# Side-chain swaps in a nanobody against a DUF3293 protein

The starting design is a 117-residue nanobody that sits against a helix and neighbouring strands of a DUF3293 domain-containing protein from Idiomarina.

Target: MDATLLEHYKNTDYWFVVNGQKMTLSVGSTNSDFNTLCHDLNCKTGAFITAYNPQSRQLTFDENRERNQQLEAELVGFKGIRYFYGAGQDRSLQWPAEESFMVFGAQQQTVIDLARRYQQNAFLWIEYRHAAVLIDV

Starting design: QVQLQESGGGLVQPGGSLRLSCAASGFIEEIILMRWYRQAPGEEREFVAFITRFFGSTNYADSVKGRFTISRDNGKNTLYLQMNSLKPEDTAVYFCVAEDSGGRESWGQGTQVTVSS

In silico complex, binder last:
């Protein structure tokens, strides 16, 4: 992974909304709200994924939304997962926000396969009581 | 808790059109998926169409593809089913279904559609 791209991911807020409440993940940090949600949802894993901007090439707004339409259709077909709306927002505002999904209860390999299908360089992975990490795809 | 109320059913001749509505109320902010199902007398419930909450992806049963269109309003609290080129085999009770992020489903009471010559 390019060093500039890695620094961008580390300088990004990954927020999502549950019951009207915004929660934010960051690379390298644990999150107590995530741990509580794992309890409530009876799961131990979270993945923050998007279909926006394949290979970090900026697409148009409409192209990116169409890609997330396809990803959302796949997510509703998976059993045993829950997902929530969110976005990745670079703190320095050098990159546009990327509309995204926070997915609970998926196996990591399933998310790796999704990320590859949508040509994503990485995604954020977090497990119950562990720090969020980037998974290079 | 989500409450769903369907409307717009009725009698129509073959080749006609109807537009069904489903008003959602209550705890609607957690809805991620809306669906239409139908059930003819003596048959099992049959999937008709769905639309996803955030990006509006749609899917249709083969039997209705190209004739029916699922949509929702800007406020995301009313679901529609535009039914064109109706056939006698479309006769059924049509149900609106909502699924929330916790996997809970809520069903409406249904609205009767009758297509007869």
């Amino acid at each position: 992974m390019d060093a500039t791209l890695l620094e961008h991911y580390k300088n990004t807020d990954y927020w999502f909304v549950v019951n009207g409440q915004k929660m934010t993940l960051s690379v390298g940090s644990t999150n107590s709200d995530f741990n509580t949600l794992c309890h409530d949802l009876n799961c131990k894993t979270g993945a923050f994924i998007t279909a926006y901007n394949p290979q970090s090439r900026q697409l148009t707004f409409d192209e990116n939304r169409e890609r997330n339409q396809q990803l959302e259709a796949e997510l509703v077909g998976f059993k045993g997962i829950r997902y929530f709306y969110g976005a990745g927002q670079d703190r320095s505002l050098q990159w546009p926000a990327e509309e995204s999904f926070m997915v609970f209860g998926a196996q990591q390999q399933t998310v790796i396969d999704l990320a590859r299908r949508y040509q994503q360089n990485a995604f954020l992975w977090i497990e119950y009581r562990h720090a969020a990490v980037l998974i290079d795809v | 808790q989500v409450q769903l109320q369907e409307s717009g059913g009725g009698l129509v001749q073959p080749g006609g059109s109807l537009r069904l509505s489903c008003a959602a109320s209550g705890f609607i902010e957690e809805i991620i998926l809306m669906r239409w199902y139908r059930q003819a007398p003596g048959e099992e419930r049959e999937f008709v169409a769905f639309i996803t909450r955030f990006f509006g992806s749609t899917n249709y049963a083969d039997s209705v593809k190209g004739r029916f269109t699922i949509s929702r309003d800007n406020g995301k609290n009313t679901l529609y089913l535009q039914m064109n080129s109706l056939k006698p085999e479309d006769t059924a009770v049509y149900f609106c279904v909502a699924e929330d992020s916790g996997g809970r489903e809520s069903w409406g009471q249904g609205t009767q559609v009758t297509v007869s010559s």

Numbering is sequential along each chain. The binder's CDR2 loop supplies most contacts, with Phe50, Thr52, Phe54, Phe55 and Ser57 lining the target helix from Arg65 to Val76. CDR1 reaches target Asn19, Val76 and Tyr83, while CDR3 meets Arg82 and Phe84. All structures and binding effects here are computed predictions, not experimental findings.

Each step modifies the parent sequence, meaning the best design so far.

## Phe55 to Tyr and Glu99 to Arg

Binder Phe55 lies among target Arg65, Asn68, Gln69, Tyr85, Glu99 and Phe101; the binder's own Glu99 has no steady partner. Introducing both swaps is predicted to raise binding, and they are carried forward.

Tyr55 adds hydrogen bonds to target Asn68 and Glu99. Arg99 bonds to the target's Val76 backbone and touches Ile81, while binder Ser101 trades its bond with Arg82 for backbone pairing with target Tyr83. Either swap could account for the gain.

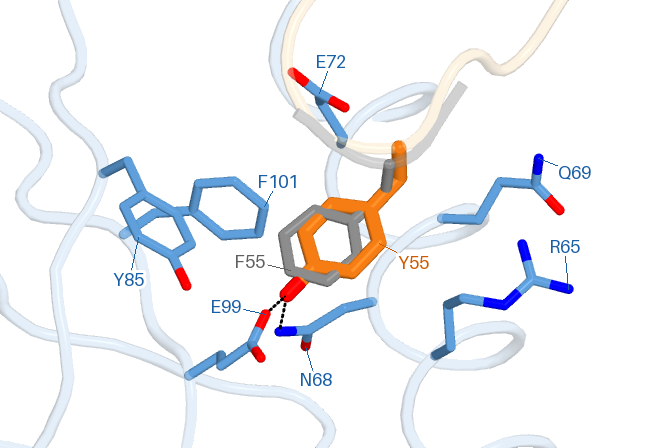
Phe55 to Tyr, with the old side chain gray, the new one orange, and target residues including Asn68 and Glu99 blue. The close-ups each come from a single predicted structure, whose polar contacts are dashed; only those that persist from model to model count as bonds in the text.

## Glu30 to Ile and Gly103 to Glu

Binder Glu30 hydrogen-bonds to the backbone of target Asn19, and Gly103 grazes target Ile81 and Arg82. The computed verdict is that the pair strongly destabilizes binding.

Glu103 bonds to the target's Gly80 backbone, but Ile30 loses the Asn19 bond and binder Ser101 loses its backbone pairing. These losses may outweigh the new contact.

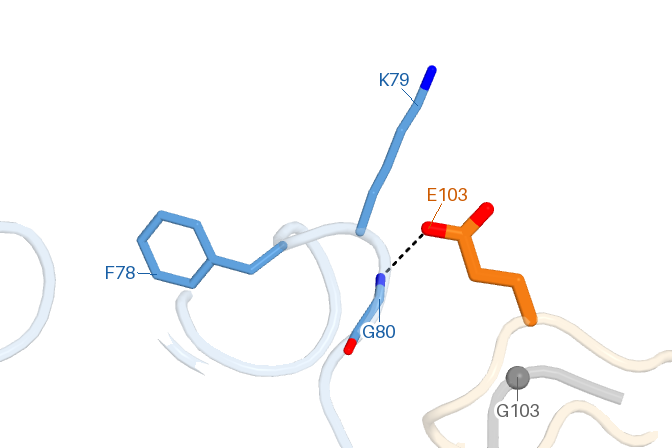
Gly103 to Glu near target Lys79 and Gly80, with the old binder laid onto the new pose.

## Phe54 to Arg

Binder Phe54 rests against target Glu72, Tyr83 and Tyr85. From what the model says, arginine here likely diminishes binding.

The pose shifts, and Arg54 keeps only Tyr85 of those partners while gaining a backbone hydrogen bond to target Arg65. A flexible, charged chain probably fits this aromatic patch less well than a ring.

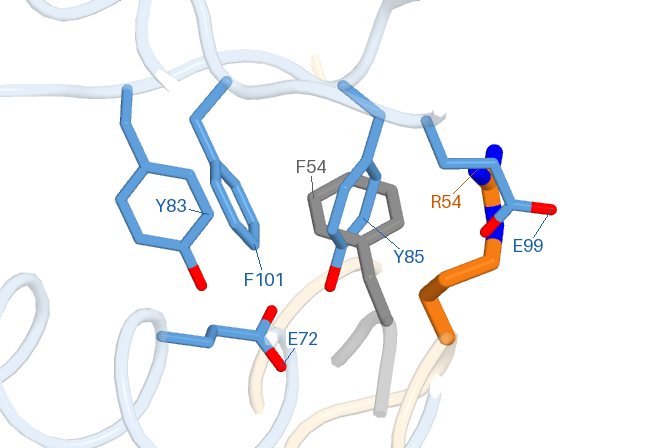
Phe54 to Arg beside target Glu72, Tyr83 and Tyr85.

## Tyr55 to Thr

Binder Tyr55 spans from the target helix to Glu99 and Phe101. Introduced into this binder, threonine is a large setback for predicted binding.

Thr55 hydrogen-bonds to target Glu72 but loses Arg65, Glu99 and Phe101. It seems too short to bridge helix and strand.

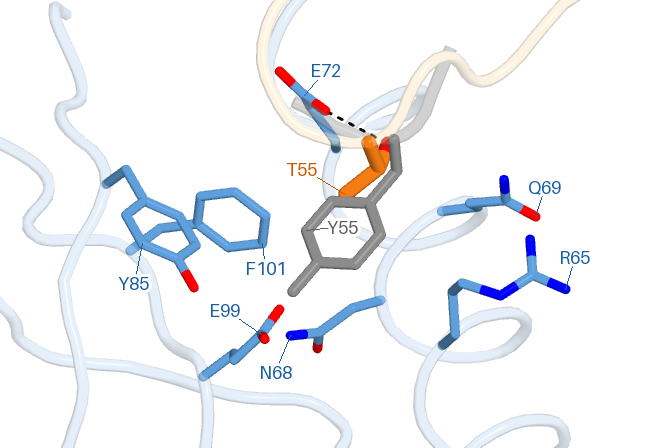
Tyr55 to Thr among target Asn68, Glu72, Glu99 and Phe101.

## Glu30 to Asn and Ser57 to Ala

Binder Glu30 contacts target Asn19, and Ser57 lies against target Gln69 and Ala73. In the model, the variant looks like a better binder than the parent sequence, and both swaps are kept.

Asn30 hydrogen-bonds to Asn19, and Ala57 retains both neighbours. Shedding a charge or a hydroxyl may make burial easier, but the two effects cannot be separated.

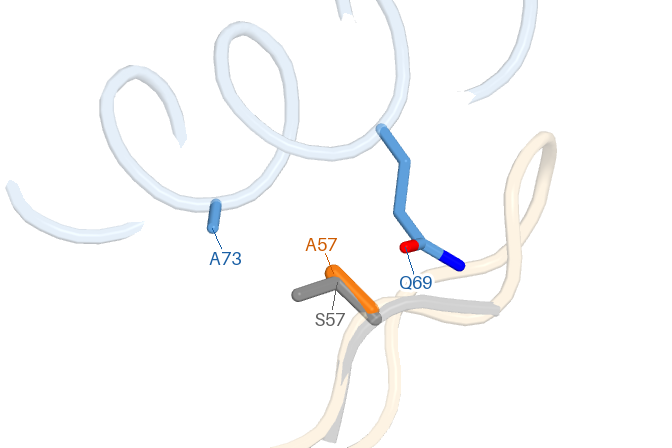
Ser57 to Ala beside target Gln69 and Ala73.

## Leu33 to Val

Binder Leu33, in CDR1, touches target Val76. Introducing valine is expected to raise binding, and it joins the parent sequence.

Val33 still meets Val76, while binder Arg35 gains a hydrogen bond to that residue's backbone and binder Phe50 reaches target Ala73. The shorter side chain may let its neighbours settle closer to the helix.

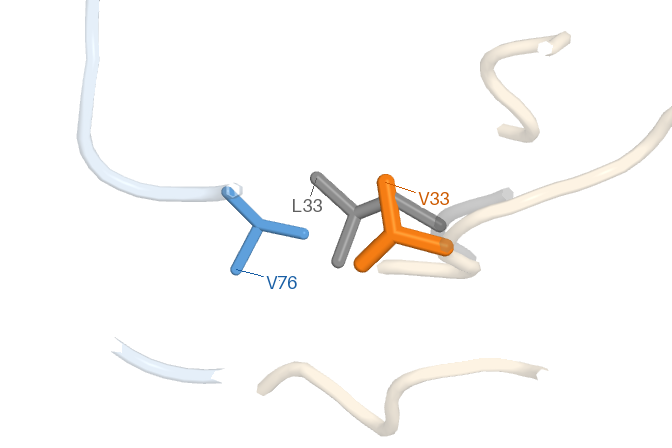
Leu33 to Val beside target Val76.

## Thr52 to Val and Arg99 to Leu

Binder Thr52 hydrogen-bonds to target Glu72 and touches Val76; Arg99 now only brushes target Gly80 and Ile81. The pair is computed to be strongly destabilizing for binding.

No reliable pose emerges, so new contacts cannot be read. Valine matches threonine's shape without its hydroxyl, making the Glu72 bond a plausible cause, though this step does not isolate it.

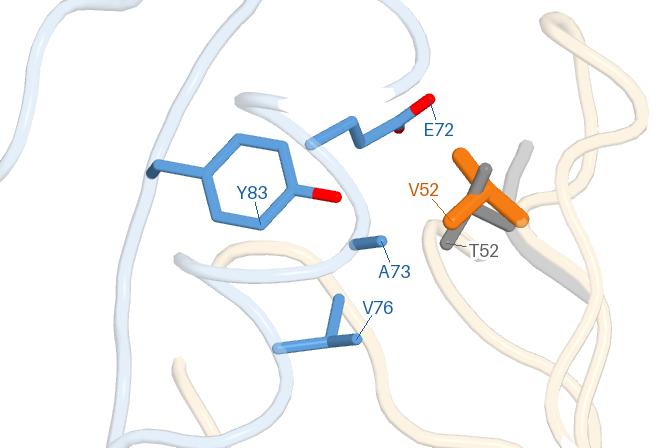
Thr52 to Val near target Glu72 and Val76, with the variant laid onto the earlier design's pose.

## Tyr55 to Lys

Binder Tyr55 bonds to target Asn68 and Glu99 and leans on Arg65 and Phe101. According to the model, lysine likely diminishes binding sharply.

Lys55 forms a salt bridge with target Glu99 but gives up Arg65, Phe101 and the Asn68 bond. Charge pairing apparently cannot replace the ring's fit.

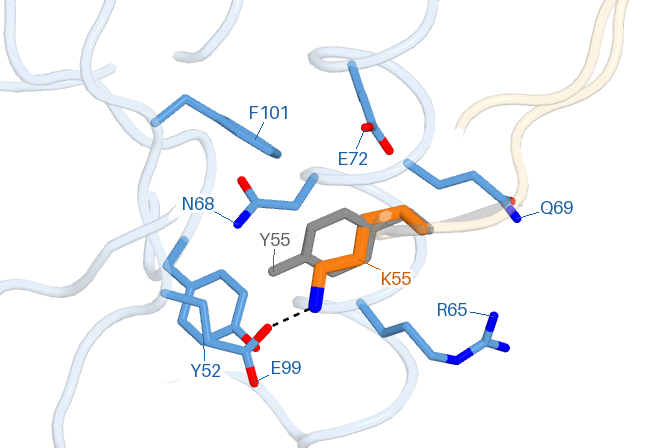
Tyr55 to Lys among target Arg65, Asn68, Glu99 and Phe101.

## Arg99 to Glu and Gly103 to Lys

Binder Arg99 and Gly103 skim the target between Gly80 and Arg82. Introduced together, these swaps are a setback for modelled binding.

Lys103 bonds to the target's Ile81 backbone and touches Arg82, while binder Glu99 finds no lasting partner. Binder Arg35, Phe50 and Ser101 each lose a contact, which may explain the decline.

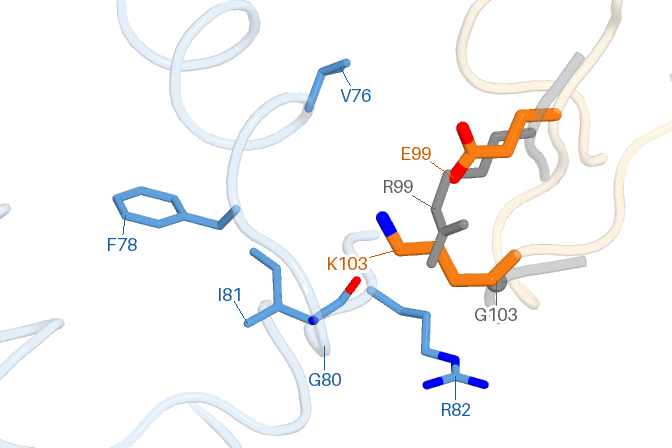
Arg99 to Glu and Gly103 to Lys near target Val76, Ile81 and Arg82.

## Ser101 to Arg and Gly103 to Arg

Binder Ser101 pairs with the backbone of target Tyr83 and touches Phe84; Gly103 lies near target Arg82. The modelled variant looks like a much worse binder than the parent sequence.

Arg101 bonds through its backbone to Arg82 in place of Tyr83, and binder Asn30 loses its hydrogen bond. Arg103 puts positive charge close to Arg82, so repulsion probably contributes.

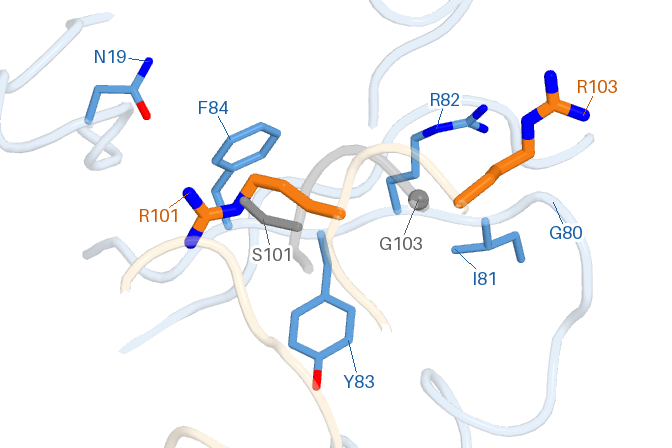
Ser101 to Arg and Gly103 to Arg near target Arg82, Tyr83 and Phe84.

## Gly56 to Ser and Arg99 to Leu

Binder Gly56 grazes target Gln69 and Glu72, as Arg99 does target Gly80 and Ile81. Introducing both swaps is predicted to leave binding about the same, and the parent sequence stays.

Both new side chains remain marginal to the interface. This tolerance of Leu99 suggests that Val52 caused the earlier loss.

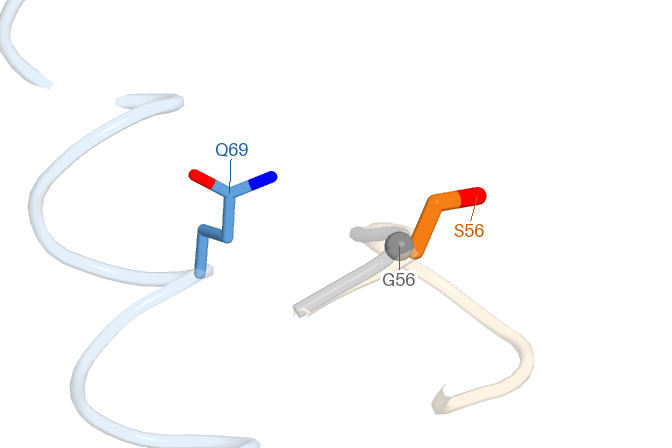
Gly56 to Ser beside target Gln69.

## Asn30 to Thr and Phe50 to Ser

Binder Asn30 bonds to target Asn19, and Phe50 covers target Ala73 and Val76. The prediction rates this change as destabilizing for binding.

Thr30 scarcely reaches Asn19, and Ser50 makes no steady contact. The lost bond, the lost hydrophobic cover or both could be responsible.

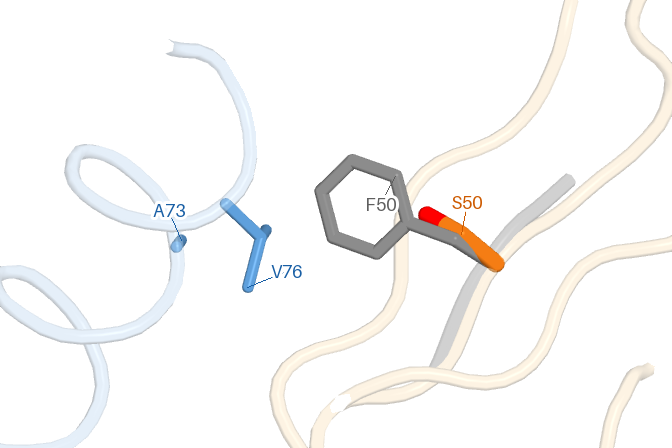
Phe50 to Ser beside target Ala73 and Val76.

## Tyr55 to Met and Gly56 to Lys

Binder Tyr55 links target Asn68 and Glu99, while Gly56 brushes the helix. The model indicates that these swaps likely diminish binding.

Met55 packs broadly, reaching target Tyr85 and Phe101, but lacks tyrosine's side-chain hydrogen bonds. Lys56 stays peripheral, so those bonds are the likelier explanation.

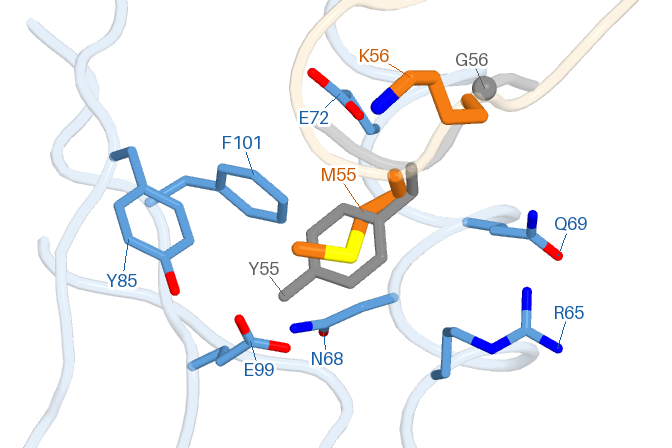
Tyr55 to Met and Gly56 to Lys near target Asn68, Gln69, Tyr85 and Phe101.

## Tyr55 to His and Gly56 to Asn

Binder Tyr55 sits between target Arg65, Asn68, Glu99 and Phe101, with Gly56 near target Gln69. In this binder, the pair is a predicted setback.

Asn56 gains a backbone bond to Gln69. His55 keeps Phe101 but loses Arg65 and the bonds to Asn68 and Glu99, perhaps because its ring has less reach.

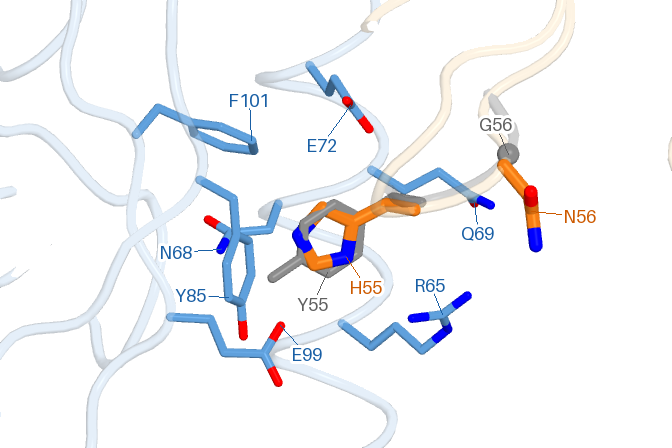
Tyr55 to His and Gly56 to Asn near target Gln69, Glu99 and Phe101.

## Thr52 to Asn

Binder Thr52 nestles against target Val76 and bonds to Glu72. By prediction, the asparagine variant looks like a far worse binder than the parent sequence.

The binder cannot be placed with confidence. Together with the valine result, this suggests the site needs both threonine's compact shape and its hydroxyl.

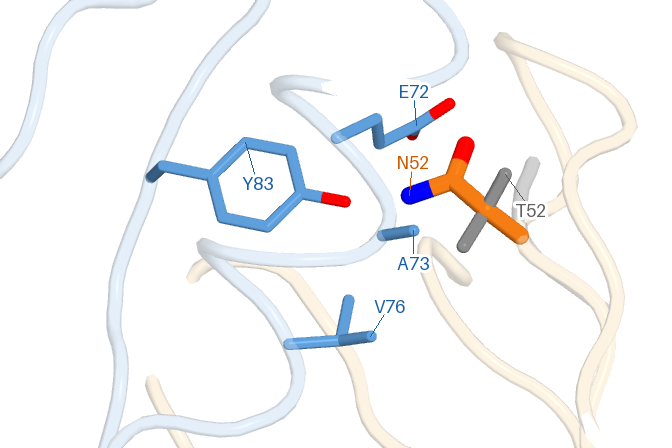
Thr52 to Asn near target Glu72 and Val76, with the variant laid onto the earlier design's pose.

## Phe54 to Tyr

The ring of binder Phe54 meets target Glu72, Tyr83 and Tyr85. Introducing tyrosine is expected to leave binding essentially unchanged, and the swap is not kept.

Tyr54 makes the same contacts, suggesting that the ring does the work and the hydroxyl adds little.

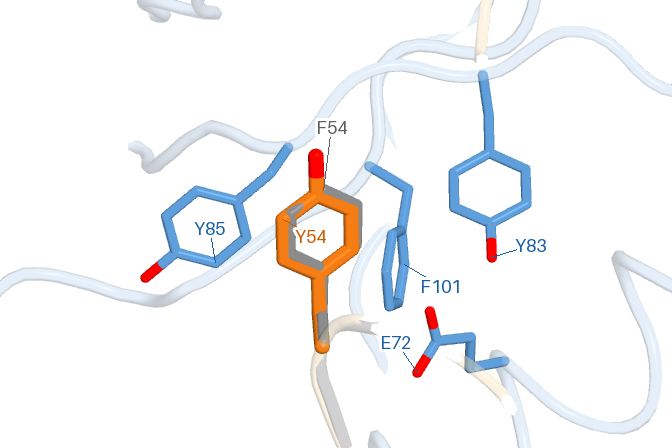
Phe54 to Tyr beside target Glu72, Tyr83 and Tyr85.

## Ala57 to Gln

Binder Ala57 faces target Gln69 and Ala73. The model judges glutamine strongly destabilizing for binding.

Gln57 keeps both neighbours and adds a hydrogen bond to Gln69, so the contacts do not explain the result. Its extra bulk may be hard to accommodate.

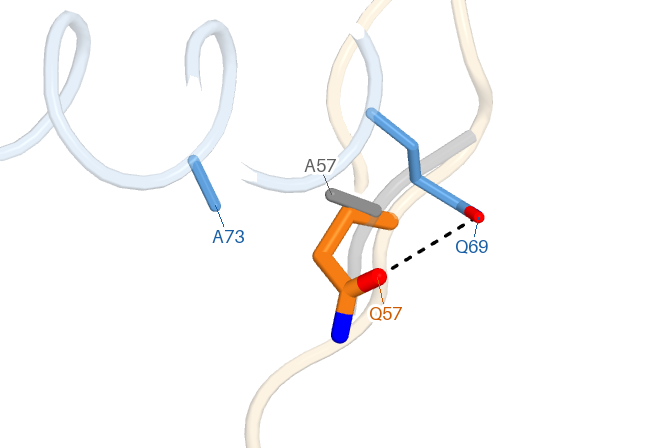
Ala57 to Gln beside target Gln69 and Ala73.

## The resulting design

The best design carries Glu30 to Asn, Leu33 to Val, Phe55 to Tyr, Ser57 to Ala and Glu99 to Arg. It is predicted to bind far better than the start, through a confidently modelled interface.

Final design: QVQLQESGGGLVQPGGSLRLSCAASGFIENIIVMRWYRQAPGEEREFVAFITRFYGATNYADSVKGRFTISRDNGKNTLYLQMNSLKPEDTAVYFCVARDSGGRESWGQGTQVTVSS

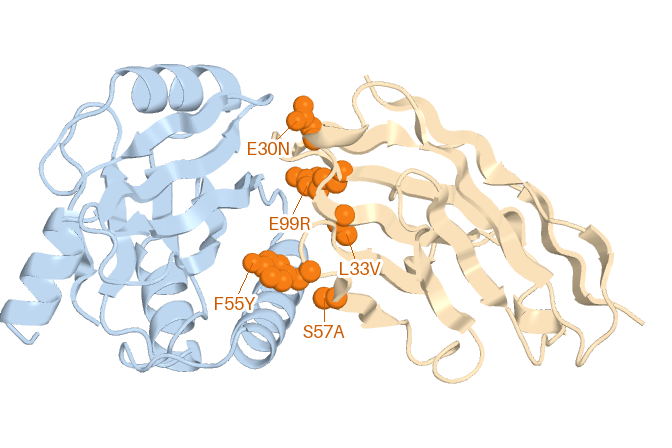
The final complex, with the target pale blue, the binder pale orange and the changed side chains as orange spheres.

## What this target wants

The predictions favor an interface carried by CDR2. Binder position 55 prefers tyrosine, which combines ring packing with hydrogen bonds to target Asn68 and Glu99. Position 54 accepts phenylalanine or tyrosine against target Tyr83 and Tyr85, position 52 favors threonine for target Glu72, and position 57 does best when small.

Around this core, the predictions favor binder Val33 against target Val76. Less certainly, since the evidence comes from paired swaps, they favor hydrophobic Phe50, hydrogen-bonding Asn30, and Ser101 paired with the target's Tyr83 backbone. Binder positions 56 and 99 tolerate some change.

They disfavor replacing binder Thr52 or Tyr55, removing the ring at 54, placing a long side chain at 57 and, probably, putting charged residues at 103. An added hydrogen bond or salt bridge does not by itself improve predicted binding.